A protein surface that mixes exposed hydrocarbon with charged groups poses a double problem: a binder must cover the nonpolar patches while compensating any charge it deprives of water. The methylase-associated X1 domain-containing protein from Metamycoplasmataceae presents such a surface, with isoleucines lying near lysines and a glutamate. The binder here is an antibody Fv, numbered sequentially along each chain.

Target, possibly one domain of the protein: MLTKNKSLTSTELLQRLQEIFKKSGFAIISCGIRINNFTKFKILKNNQEYLINVNIRNITSAYLPNKPDLMRRQVNKLNFNDIPDNTTNSATMLLGLWDTNGNEVLAAWNPFLFIHHEKNRSCYVLKESLNKASQYGFYQGKDSGTNILVCSENNFEKLLSVYLETYKAD

Starting antibody: VH: EVQLVQSGAEVKKPGASVKVSCKASGYSFTSGTMSWVRQAPGQRLEWMGYIVLGEGITKYNEKFTGRVTITRDTSASTAYMELSSLRSEDTAVYYCARRLIIKSGGDNEDFTYWGQGTLVTVSS VL: DIQMTQSPSSLSASVGDRVTITCRASQDGSSILNWYQQKPGKAPKLLLYYESNLASGVPSRFSGSGSGTDYTLTISSLQPEDFATYFCQQDSSRTVTFGGGTKVEIK

Folding the sequences together gives this model.
Amino acid sequence: MLTKNKSLTSTELLQRLQEIFKKSGFAIISCGIRINNFTKFKILKNNQEYLINVNIRNITSAYLPNKPDLMRRQVNKLNFNDIPDNTTNSATMLLGLWDTNGNEVLAAWNPFLFIHHEKNRSCYVLKESLNKASQYGFYQGKDSGTNILVCSENNFEKLLSVYLETYKAD
Amino acid sequence: EVQLVQSGAEVKKPGASVKVSCKASGYSFTSGTMSWVRQAPGQRLEWMGYIVLGEGITKYNEKFTGRVTITRDTSASTAYMELSSLRSEDTAVYYCARRLIIKSGGDNEDFTYWGQGTLVTVSS
Amino acid sequence: DIQMTQSPSSLSASVGDRVTITCRASQDGSSILNWYQQKPGKAPKLLLYYESNLASGVPSRFSGSGSGTDYTLTISSLQPEDFATYFCQQDSSRTVTFGGGTKVEIK
């Protein structure tokens, strides 16, 4: 009997993300409401503030019989105008949450791949990559040629650090 | 109800220090942040720093580096701002401001509360 | 540091008028913009945070917009209790700066 992926509302996803920040040792200094499906957060760890602008969705199975290990985060028709480049302490983050029986992981994709898209698209990740992050705390690699970062709920600091190094403005 | 009550007005000489208190009530003291902001006569507001009330972590405006210390005493539900090496241009009303982010139902609610202000006058 | 230039510095208006106040940041960035109201002898009151989010208890006649470097506060129909000074505030990862204020006076 296949277990359906749990679907959380946008509000529930943001609540879970805030718990991940706390479990990863961040203090939440401020947050905004969702605008254009992004929510701004100011978070703090080790005397360093970060300003992050987050779009978060559920990771679910792609439900493709010939690709049983393929997971996805849908990117609905969104206007990604005016996304600023990452800096050493700020980023726009396109995130997905996967929860299987209390093992939460957070995956991150490059949001600039979706600027000006006109139709629904998906961000893909392999279940193996999600499981590696759940087991080892963090995973960095390429799933079908696309860079992917995944962390367990205690390791957002590592994910954020690699994210900022990968997409920082030079 | 959430309240912030500050200590009374002070008159100081240049070179002295001042410590302003801000007693909080009406919500768990260890939730949120406490900022300190001042306003000199006829001037814009000026942020001095904050403390994360639960963790005790502080951040300061670089303008005040070495002169400002923000602390809290959780048993007294009170935050403090101490400004040393006072100058005449430090004459201002000093405010504490508390920011609480409370999530209920599906709503993300941001509450900011201010103390009544403390006039600090620095004169020779 | 990001400097905030607020305009106008003062304006005169009548009850029922639509009022628009602007703030311009000296540079674009990953900053947060907030708006405050202050009446004489009183502490500031948060009106809007993160550009356009109404703070708890703030009437819907207040609205905010903008991004990048240009931001506006709009009062759709001015009420007697709205005569005050209004400040913008930018909040970056290291600094917080306020605009110089806009005094809204009875015409």
């Amino acid at each position: 009997m296949l277990t359906k992926n749990k679907s959380l509302t946008s509000t529930e996803l943001l609540q879970r993300l805030q718990e991940i920040f706390k479990k990863s040792g961040f203090a939440i200094i401020s947050c905004g409401i969702r605008i254009n499906n992004f929510t701004k957060f100011k978070i703090l760890k080790n005397n360093q503030e970060y300003l992050i602008n987050v779009n978060i969705r559920n990771i679910t199975s792609a439900y493709l019989p010939n690709k049983p290990d393929l997971m996805r985060r849908q990117v609905n028709k969104l206007n990604f105008n005016d996304i600023p480049d990452n800096t050493t302490n700020s980023a726009t983050m396109l995130l997905g949450l996967w929860d299987t029986n209390g093992n939460e992981v957070l995956a991150a994709w490059n949001p600039f791949l979706f600027i000006h898209h006109e139709k629904n698209r998906s961000c893909y990740v392999l279940k193996e990559s999600l499981n590696k992050a759940s087991q080892y705390g963090f995973y960095q690699g390429k799933d079908s040629g696309t860079n992917i970062l995944v962390c367990s709920e205690n390791n957002f600091e590592k994910l954020l650090s690699v994210y900022l190094e990968t997409y920082k403005a030079d | 109800e959430v309240q912030l009550v500050q200590s009374g007005a002070e008159v100081k000489k240049p070179g002295a220090s001042v410590k302003v208190s801000c007693k909080a009530s009406g919500y768990s003291f260890t939730s949120g942040t406490m900022s300190w902001v001042r306003q000199a006569p006829g001037q814009r507001l000026e942020w001095m720093g904050y403390i994360v009330l639960g963790e005790g972590i502080t951040k300061y405006n670089e303008k005040f580096t070495g002169r400002v210390t923000i602390t809290r005493d959780t048993s007294a539900s009170t935050a403090y701002m101490e400004l040393s090496s006072l100058r005449s241009e430090d004459t201002a009303v000093y405010y504490c401001a508390r920011r609480l982010i409370i999530k209920s139902g599906g709503d993300n609610e941001d509450f900011t509360y201010w103390g009544q202000g403390t006039l600090v006058t620095v004169s020779s | 540091d990001i400097q905030m230039t607020q305009s106008p510095s003062s304006l005169s208006a009548s009850v029922g008028d639509r009022v628009t106040i602007t703030c311009r940041a000296s540079q674009d960035g990953s900053s947060i913009l907030n708006w405050y109201q202050q009446k004489p002898g009183k502490a500031p009151k948060l009106l809007l945070y993160y550009e356009s989010n109404l703070a708890s208890g703030v009437p819907s006649r207040f609205s905010g917009s903008g991004s990048g470097t240009d931001y506006t506060l709009t009062i759709s129909s001015l009420q007697p209790e709205d005569f005050a000074t209004y400040f913008c505030q930018q909040d970056s990862s290291r600094t917080v700066t306020f605009g110089g204020g806009t005094k809204v006076e009875i015409k």

Nothing here is measured: the structures are computed, and every effect on binding reflects a model's assessment of the interface. Each trial is compared with the parent, the best design up to that point.

The first trial combines heavy-chain Ile101→Val + light-chain Ser92→Ile. The isoleucine rests against target Ser30 and Cys31, and the serine backbone hydrogen-bonds to target Lys42. Predicted affinity falls sharply, and no reliable binding geometry emerges. Valine may leave a gap, or the new isoleucine may crowd its loop; the pair cannot be separated.

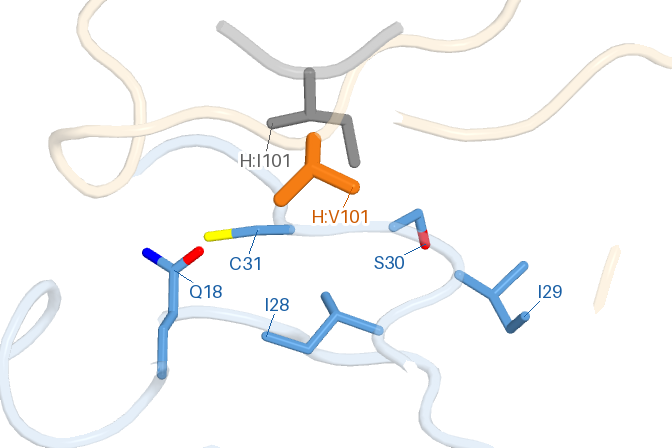
Heavy-chain Ile101→Val near target Ile28, Ser30 and Cys31, with the old side chain gray, the new one orange and target residues blue. In every panel, a dashed line is a polar contact in that particular model; the text follows the consensus of the predictions, so the two can differ.

In heavy-chain Arg99→Asp + Asn108→Asp, both original residues lie at the fringe, the arginine grazing target Ile29 and Ser30, the asparagine Cys31 and Ile33. The predicted effect is strongly negative. The complex is too uncertain to read, though carboxylates would plausibly be costly to desolvate beside these largely nonpolar residues.

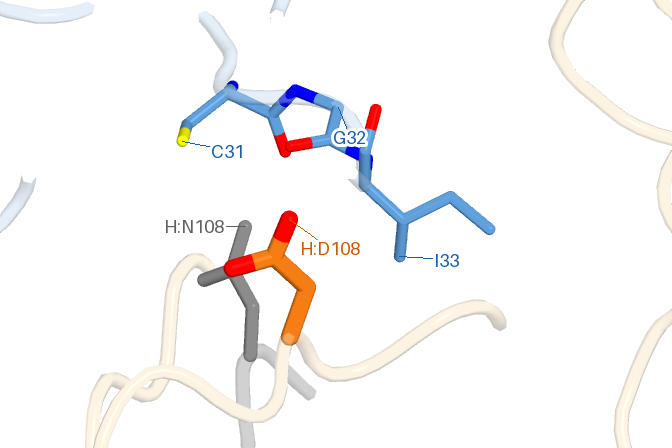
Heavy-chain Asn108→Asp beside target Cys31, Gly32 and Ile33.

Light-chain Arg94→Ser shortens a residue that only brushes target Glu49. Predicted affinity is essentially unchanged. Serine brushes the same glutamate, while heavy-chain Val52 settles against target Ala27. The arginine's charge apparently contributes little.

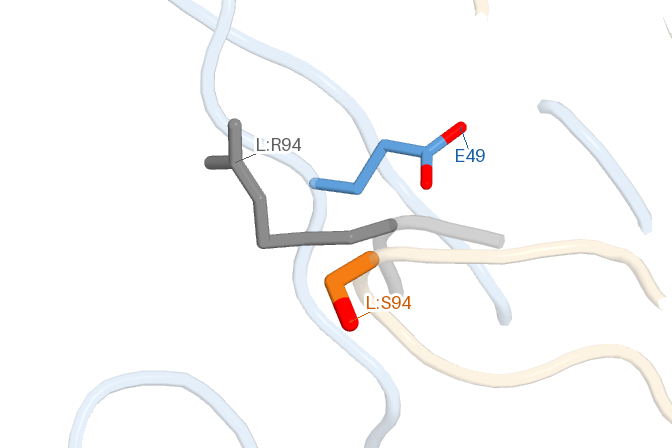
Light-chain Arg94→Ser with target Glu49.

Heavy-chain Arg99→Ile tests the arginine beside target Ile29 and Ser30 alone. The predicted effect is neutral. Isoleucine finds no lasting contact, and heavy-chain Ile101 loses its packing on target Ser30. Positive charge therefore seems dispensable here.

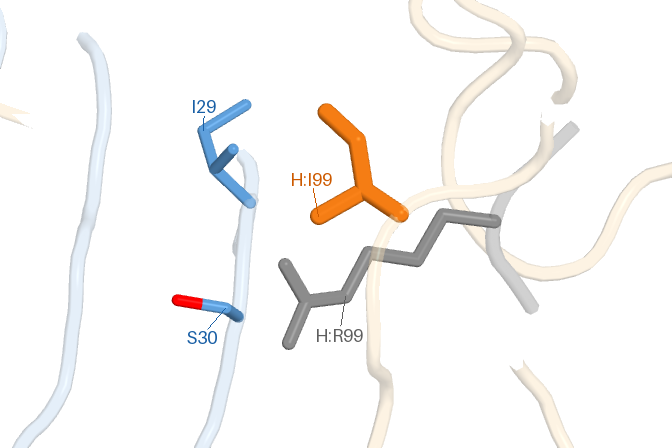
Heavy-chain Arg99→Ile near target Ile29 and Ser30.

Heavy-chain Ile57→Lys + Arg99→Gln alters that same arginine and an isoleucine that leans on target Leu44. Predicted affinity falls steeply, leaving no dependable pose. Lysine would put a charge against a leucine, a possible cause, although the glutamine cannot be cleared.

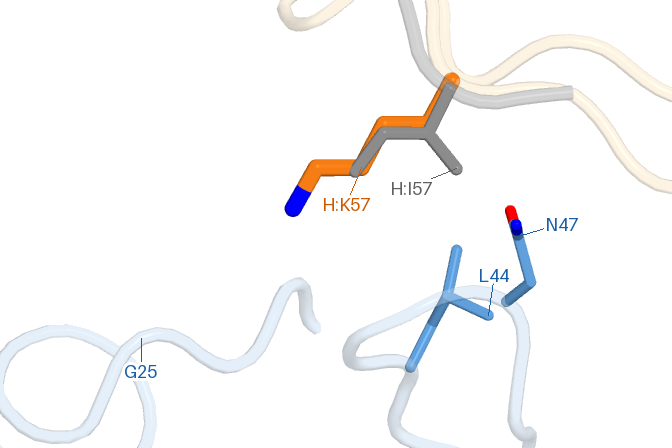
Heavy-chain Ile57→Lys near target Gly25, Leu44 and Asn47.

The next trial is heavy-chain Gly54→Glu + light-chain Ser93→Pro. The glycine has no regular partner, whereas the serine touches target Glu49 and hydrogen-bonds to Asn89. The predicted effect is positive, and both mutations enter the parent. Proline gives up the hydrogen bond but fits against target Glu49, Leu51 and Asn89; the new glutamate stays unengaged. Heavy-chain Asn108 gains contact with target Cys31, while heavy-chain Ile57 loosens from Leu44. A rigid ring covering more surface is an attractive explanation, but neither mutation is tested alone.

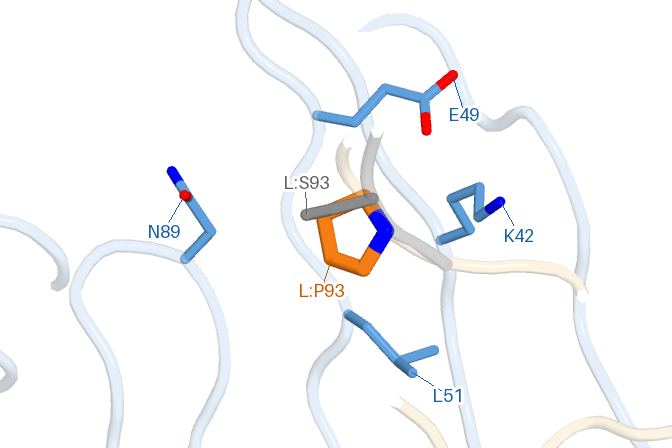
Light-chain Ser93→Pro among target Lys42, Glu49, Leu51 and Asn89.

Light-chain Ser30→Glu lengthens a residue that, in this parent, just reaches target Leu51. Predicted affinity holds level. Glutamate lies against target Ser90, and light-chain Ile32 and Tyr50 gain contacts, but the light-chain Ser92 backbone releases target Lys42. The gains and loss may cancel.

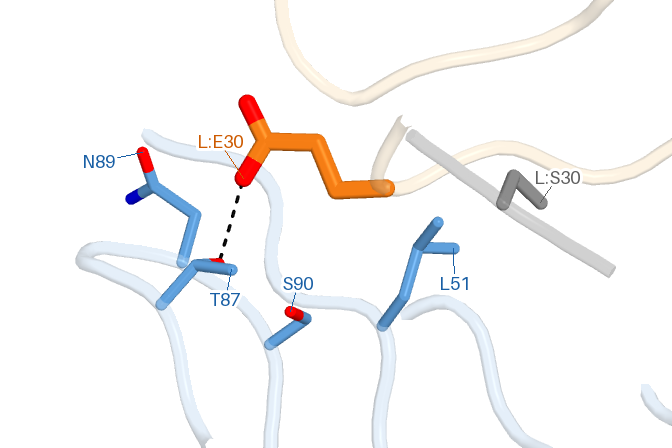
Light-chain Ser30→Glu near target Leu51, Asn89 and Ser90.

Heavy-chain Thr33→Lys + light-chain Ile32→Val changes residues that cover target Ile29 and Leu51, respectively. There is a large fall in predicted affinity, and the model cannot place the antibody with confidence. Either a long, charged side chain against Ile29 or reduced coverage of Leu51 could be responsible.

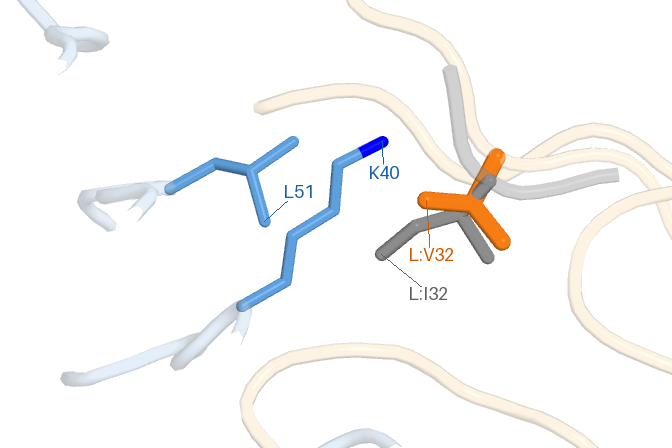
Light-chain Ile32→Val, overlaid on the parent's pose, with target Lys40 and Leu51.

Heavy-chain Glu54→Gly + light-chain Asp91→Glu removes the unengaged glutamate and extends an aspartate that forms a salt bridge with target Lys42. The predicted effect is negligible, so the parent stands. Light-chain Glu91 keeps the bridge and also packs against the lysine, which loses its bond to light-chain Ser92. The heavy-chain CDR3 loop picks up target Thr11, Gln15 and Gln18. Either acid apparently can serve Lys42.

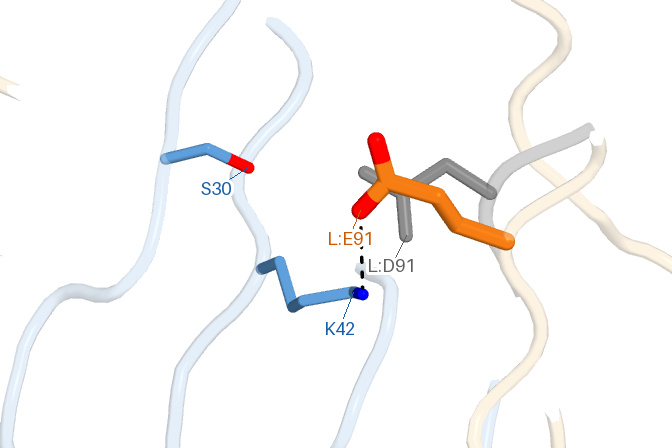
Light-chain Asp91→Glu with target Ser30 and Lys42.

In heavy-chain Val52→Met + light-chain Asp91→Thr, the valine sits against target Ala27 and the aspartate pairs with target Lys42. The predicted effect is heavily negative, with no credible arrangement of the complex. Threonine cannot form a salt bridge, and methionine may be too long for its niche.

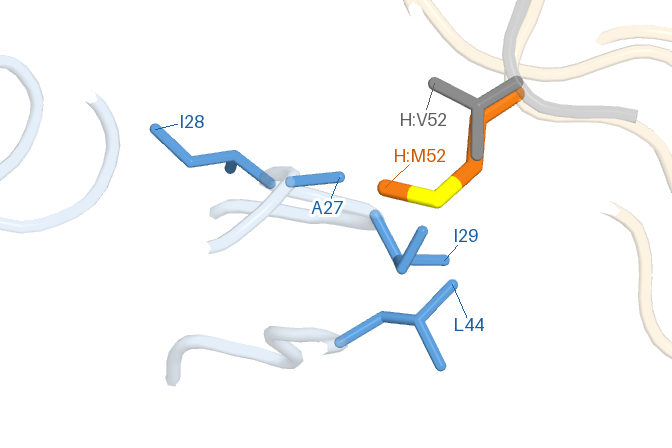
Heavy-chain Val52→Met, overlaid on the parent's pose, near target Ala27, Ile29 and Leu44.

Heavy-chain Arg99→His + light-chain Asp91→Trp replaces the arginine, now resting on target Ser30, and the same partner of target Lys42. Predicted affinity falls far below the parent's, and the pose is unresolved. Both trials that remove this carboxylate fare badly while glutamate is tolerated, suggesting that the charge matters, though each includes a second mutation.

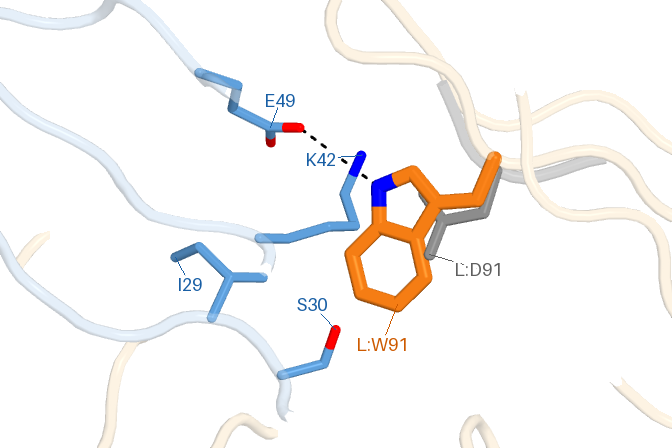
Light-chain Asp91→Trp near target Ile29, Ser30, Lys42 and Glu49.

Heavy-chain Ile57→Lys + light-chain Ser30→Val involves marginal contacts: the isoleucine skims target Ala27 and Leu44, the serine target Leu51. The predicted effect is markedly negative, and no trustworthy structure results. Lysine at heavy-chain position 57 has now accompanied two large losses, which casts suspicion on it without isolating it.

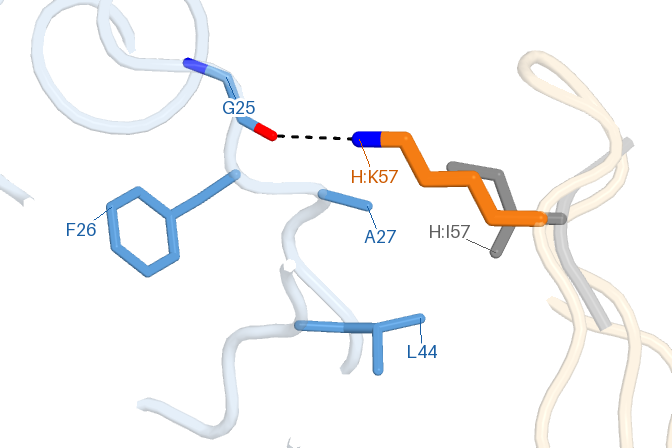
Heavy-chain Ile57→Lys near target Phe26, Ala27 and Leu44.

Light-chain Tyr50→Gln exchanges a ring that lies against target Gly32 and Lys40 and hydrogen-bonds to the Gly32 backbone. Predicted affinity rises, and the mutation is kept. Glutamine still touches target Gly32, reaches Ile35 and bonds to the backbone of Ile33 instead. A slender, flexible amide probably follows this target loop more easily than a rigid ring does.

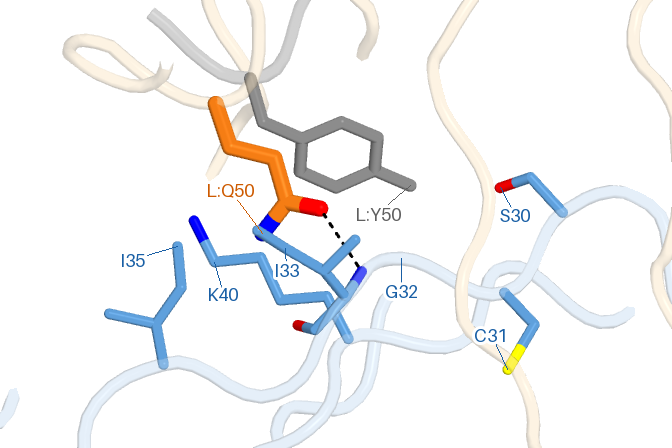
Light-chain Tyr50→Gln beside target Gly32, Ile33, Ile35 and Lys40.

In heavy-chain Asp107→His + light-chain Arg94→Met, the aspartate grazes target Ile33 and Arg34, and the arginine has no persistent contact. Predicted affinity scarcely moves. Histidine lies along target Cys31, Gly32 and Ile33, while methionine finds no partner. The added contact brings no evident benefit.

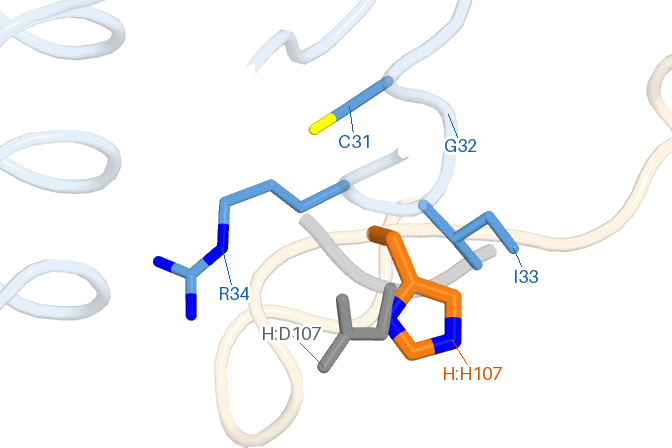
Heavy-chain Asp107→His along target Cys31 to Arg34.

Heavy-chain Ile102→Pro + light-chain Arg94→Ser changes two residues that do not consistently touch the target. The predicted effect is positive, and both are carried forward. The proline backbone accepts a hydrogen bond from target Gln18, and the serine brushes target Glu49. Target Lys22 gains a salt bridge with heavy-chain Glu54 and is relieved of the nearby like charge of heavy-chain Lys103. Since the serine was neutral in an earlier parent, reshaping of the loop by proline is the likelier, though unproven, cause.

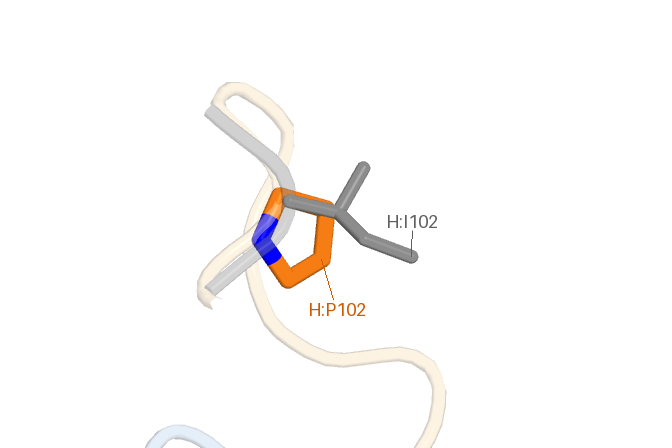
Heavy-chain Ile102→Pro, with no target residue close enough to be drawn.

Heavy-chain Asp107→Tyr puts a ring where the aspartate lightly meets target Cys31, Gly32 and Ile33. The predicted effect is again neutral. Tyrosine covers target Gly32 and Ile33, and the backbones of heavy-chain Ser104 and Asn108 bond to target Gln15 and Cys31, respectively. The salt bridge to target Lys22 disappears, perhaps offsetting these gains.

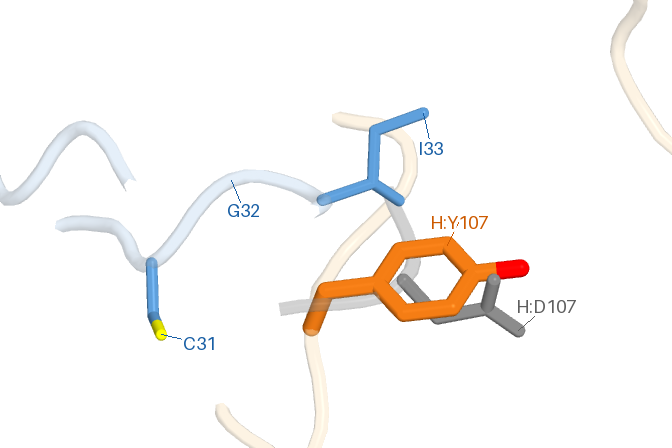
Heavy-chain Asp107→Tyr beside target Cys31, Gly32 and Ile33.

Heavy-chain Asp107→Gly removes the side chain at the same lightly touched stretch. Predicted affinity rises, and glycine is retained. Its own contacts stay faint, but heavy-chain Asn108 forms a backbone-to-backbone hydrogen bond with target Cys31, while light-chain Gln50 and Asn53 let go of target Ile33. Tyrosine also allowed that bond, so it cannot be the whole explanation. Glycine may let the loop make it without strain or loss of the Lys22 bridge.

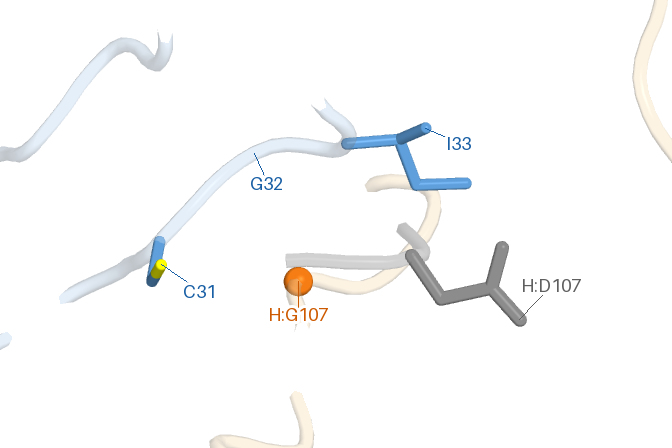
Heavy-chain Asp107→Gly beside target Cys31, Gly32 and Ile33.

This design is the best overall, with a confidently modelled interface and predicted affinity far above that of the start. It carries heavy-chain Gly54→Glu + Ile102→Pro + Asp107→Gly and light-chain Tyr50→Gln + Ser93→Pro + Arg94→Ser.

Final antibody: VH: EVQLVQSGAEVKKPGASVKVSCKASGYSFTSGTMSWVRQAPGQRLEWMGYIVLEEGITKYNEKFTGRVTITRDTSASTAYMELSSLRSEDTAVYYCARRLIPKSGGGNEDFTYWGQGTLVTVSS VL: DIQMTQSPSSLSASVGDRVTITCRASQDGSSILNWYQQKPGKAPKLLLYQESNLASGVPSRFSGSGSGTDYTLTISSLQPEDFATYFCQQDSPSTVTFGGGTKVEIK

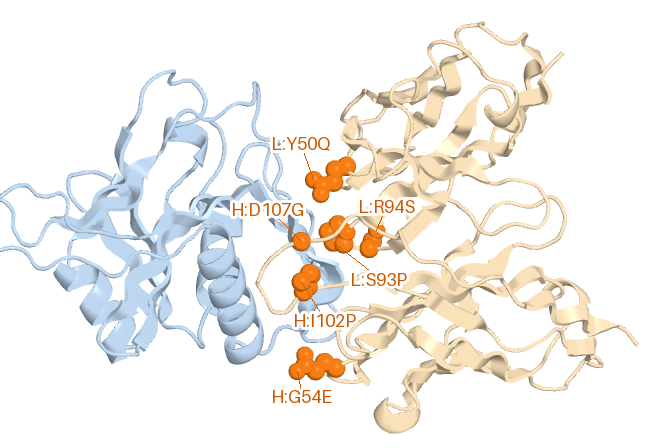
The final complex, with the target pale blue, the antibody pale orange and side chains that differ from the start as orange spheres.

The predictions favor a binder that meets this target's lysines with carboxylates: light-chain Asp91 for Lys42, light-chain Glu51 for Lys40 and heavy-chain Glu54 for Lys22. Between them, uncharged side chains cover the target's strands, with heavy-chain Thr33 and Tyr50 on Ile29, heavy-chain Val52 on Ala27, heavy-chain Ile101 on Ile28 and Ser30, and light-chain Ile32 and Pro93 on Leu51. Heavy-chain Tyr50 also hydrogen-bonds to target Glu49. Several of these roles rest on modelled contacts alone.

Along the target's Cys31 to Ile35 stretch, the clearest preferences are a flexible amide at light-chain position 50 and glycine at heavy-chain position 107, where rings add contact without predicted benefit. Proline appears well suited to heavy-chain position 102. The changes to avoid, each inferred from paired mutations, are removing the acid at light-chain position 91, putting lysine at heavy-chain position 33 or 57, adding acids together at heavy-chain positions 99 and 108, and shortening the isoleucines that cover the strands.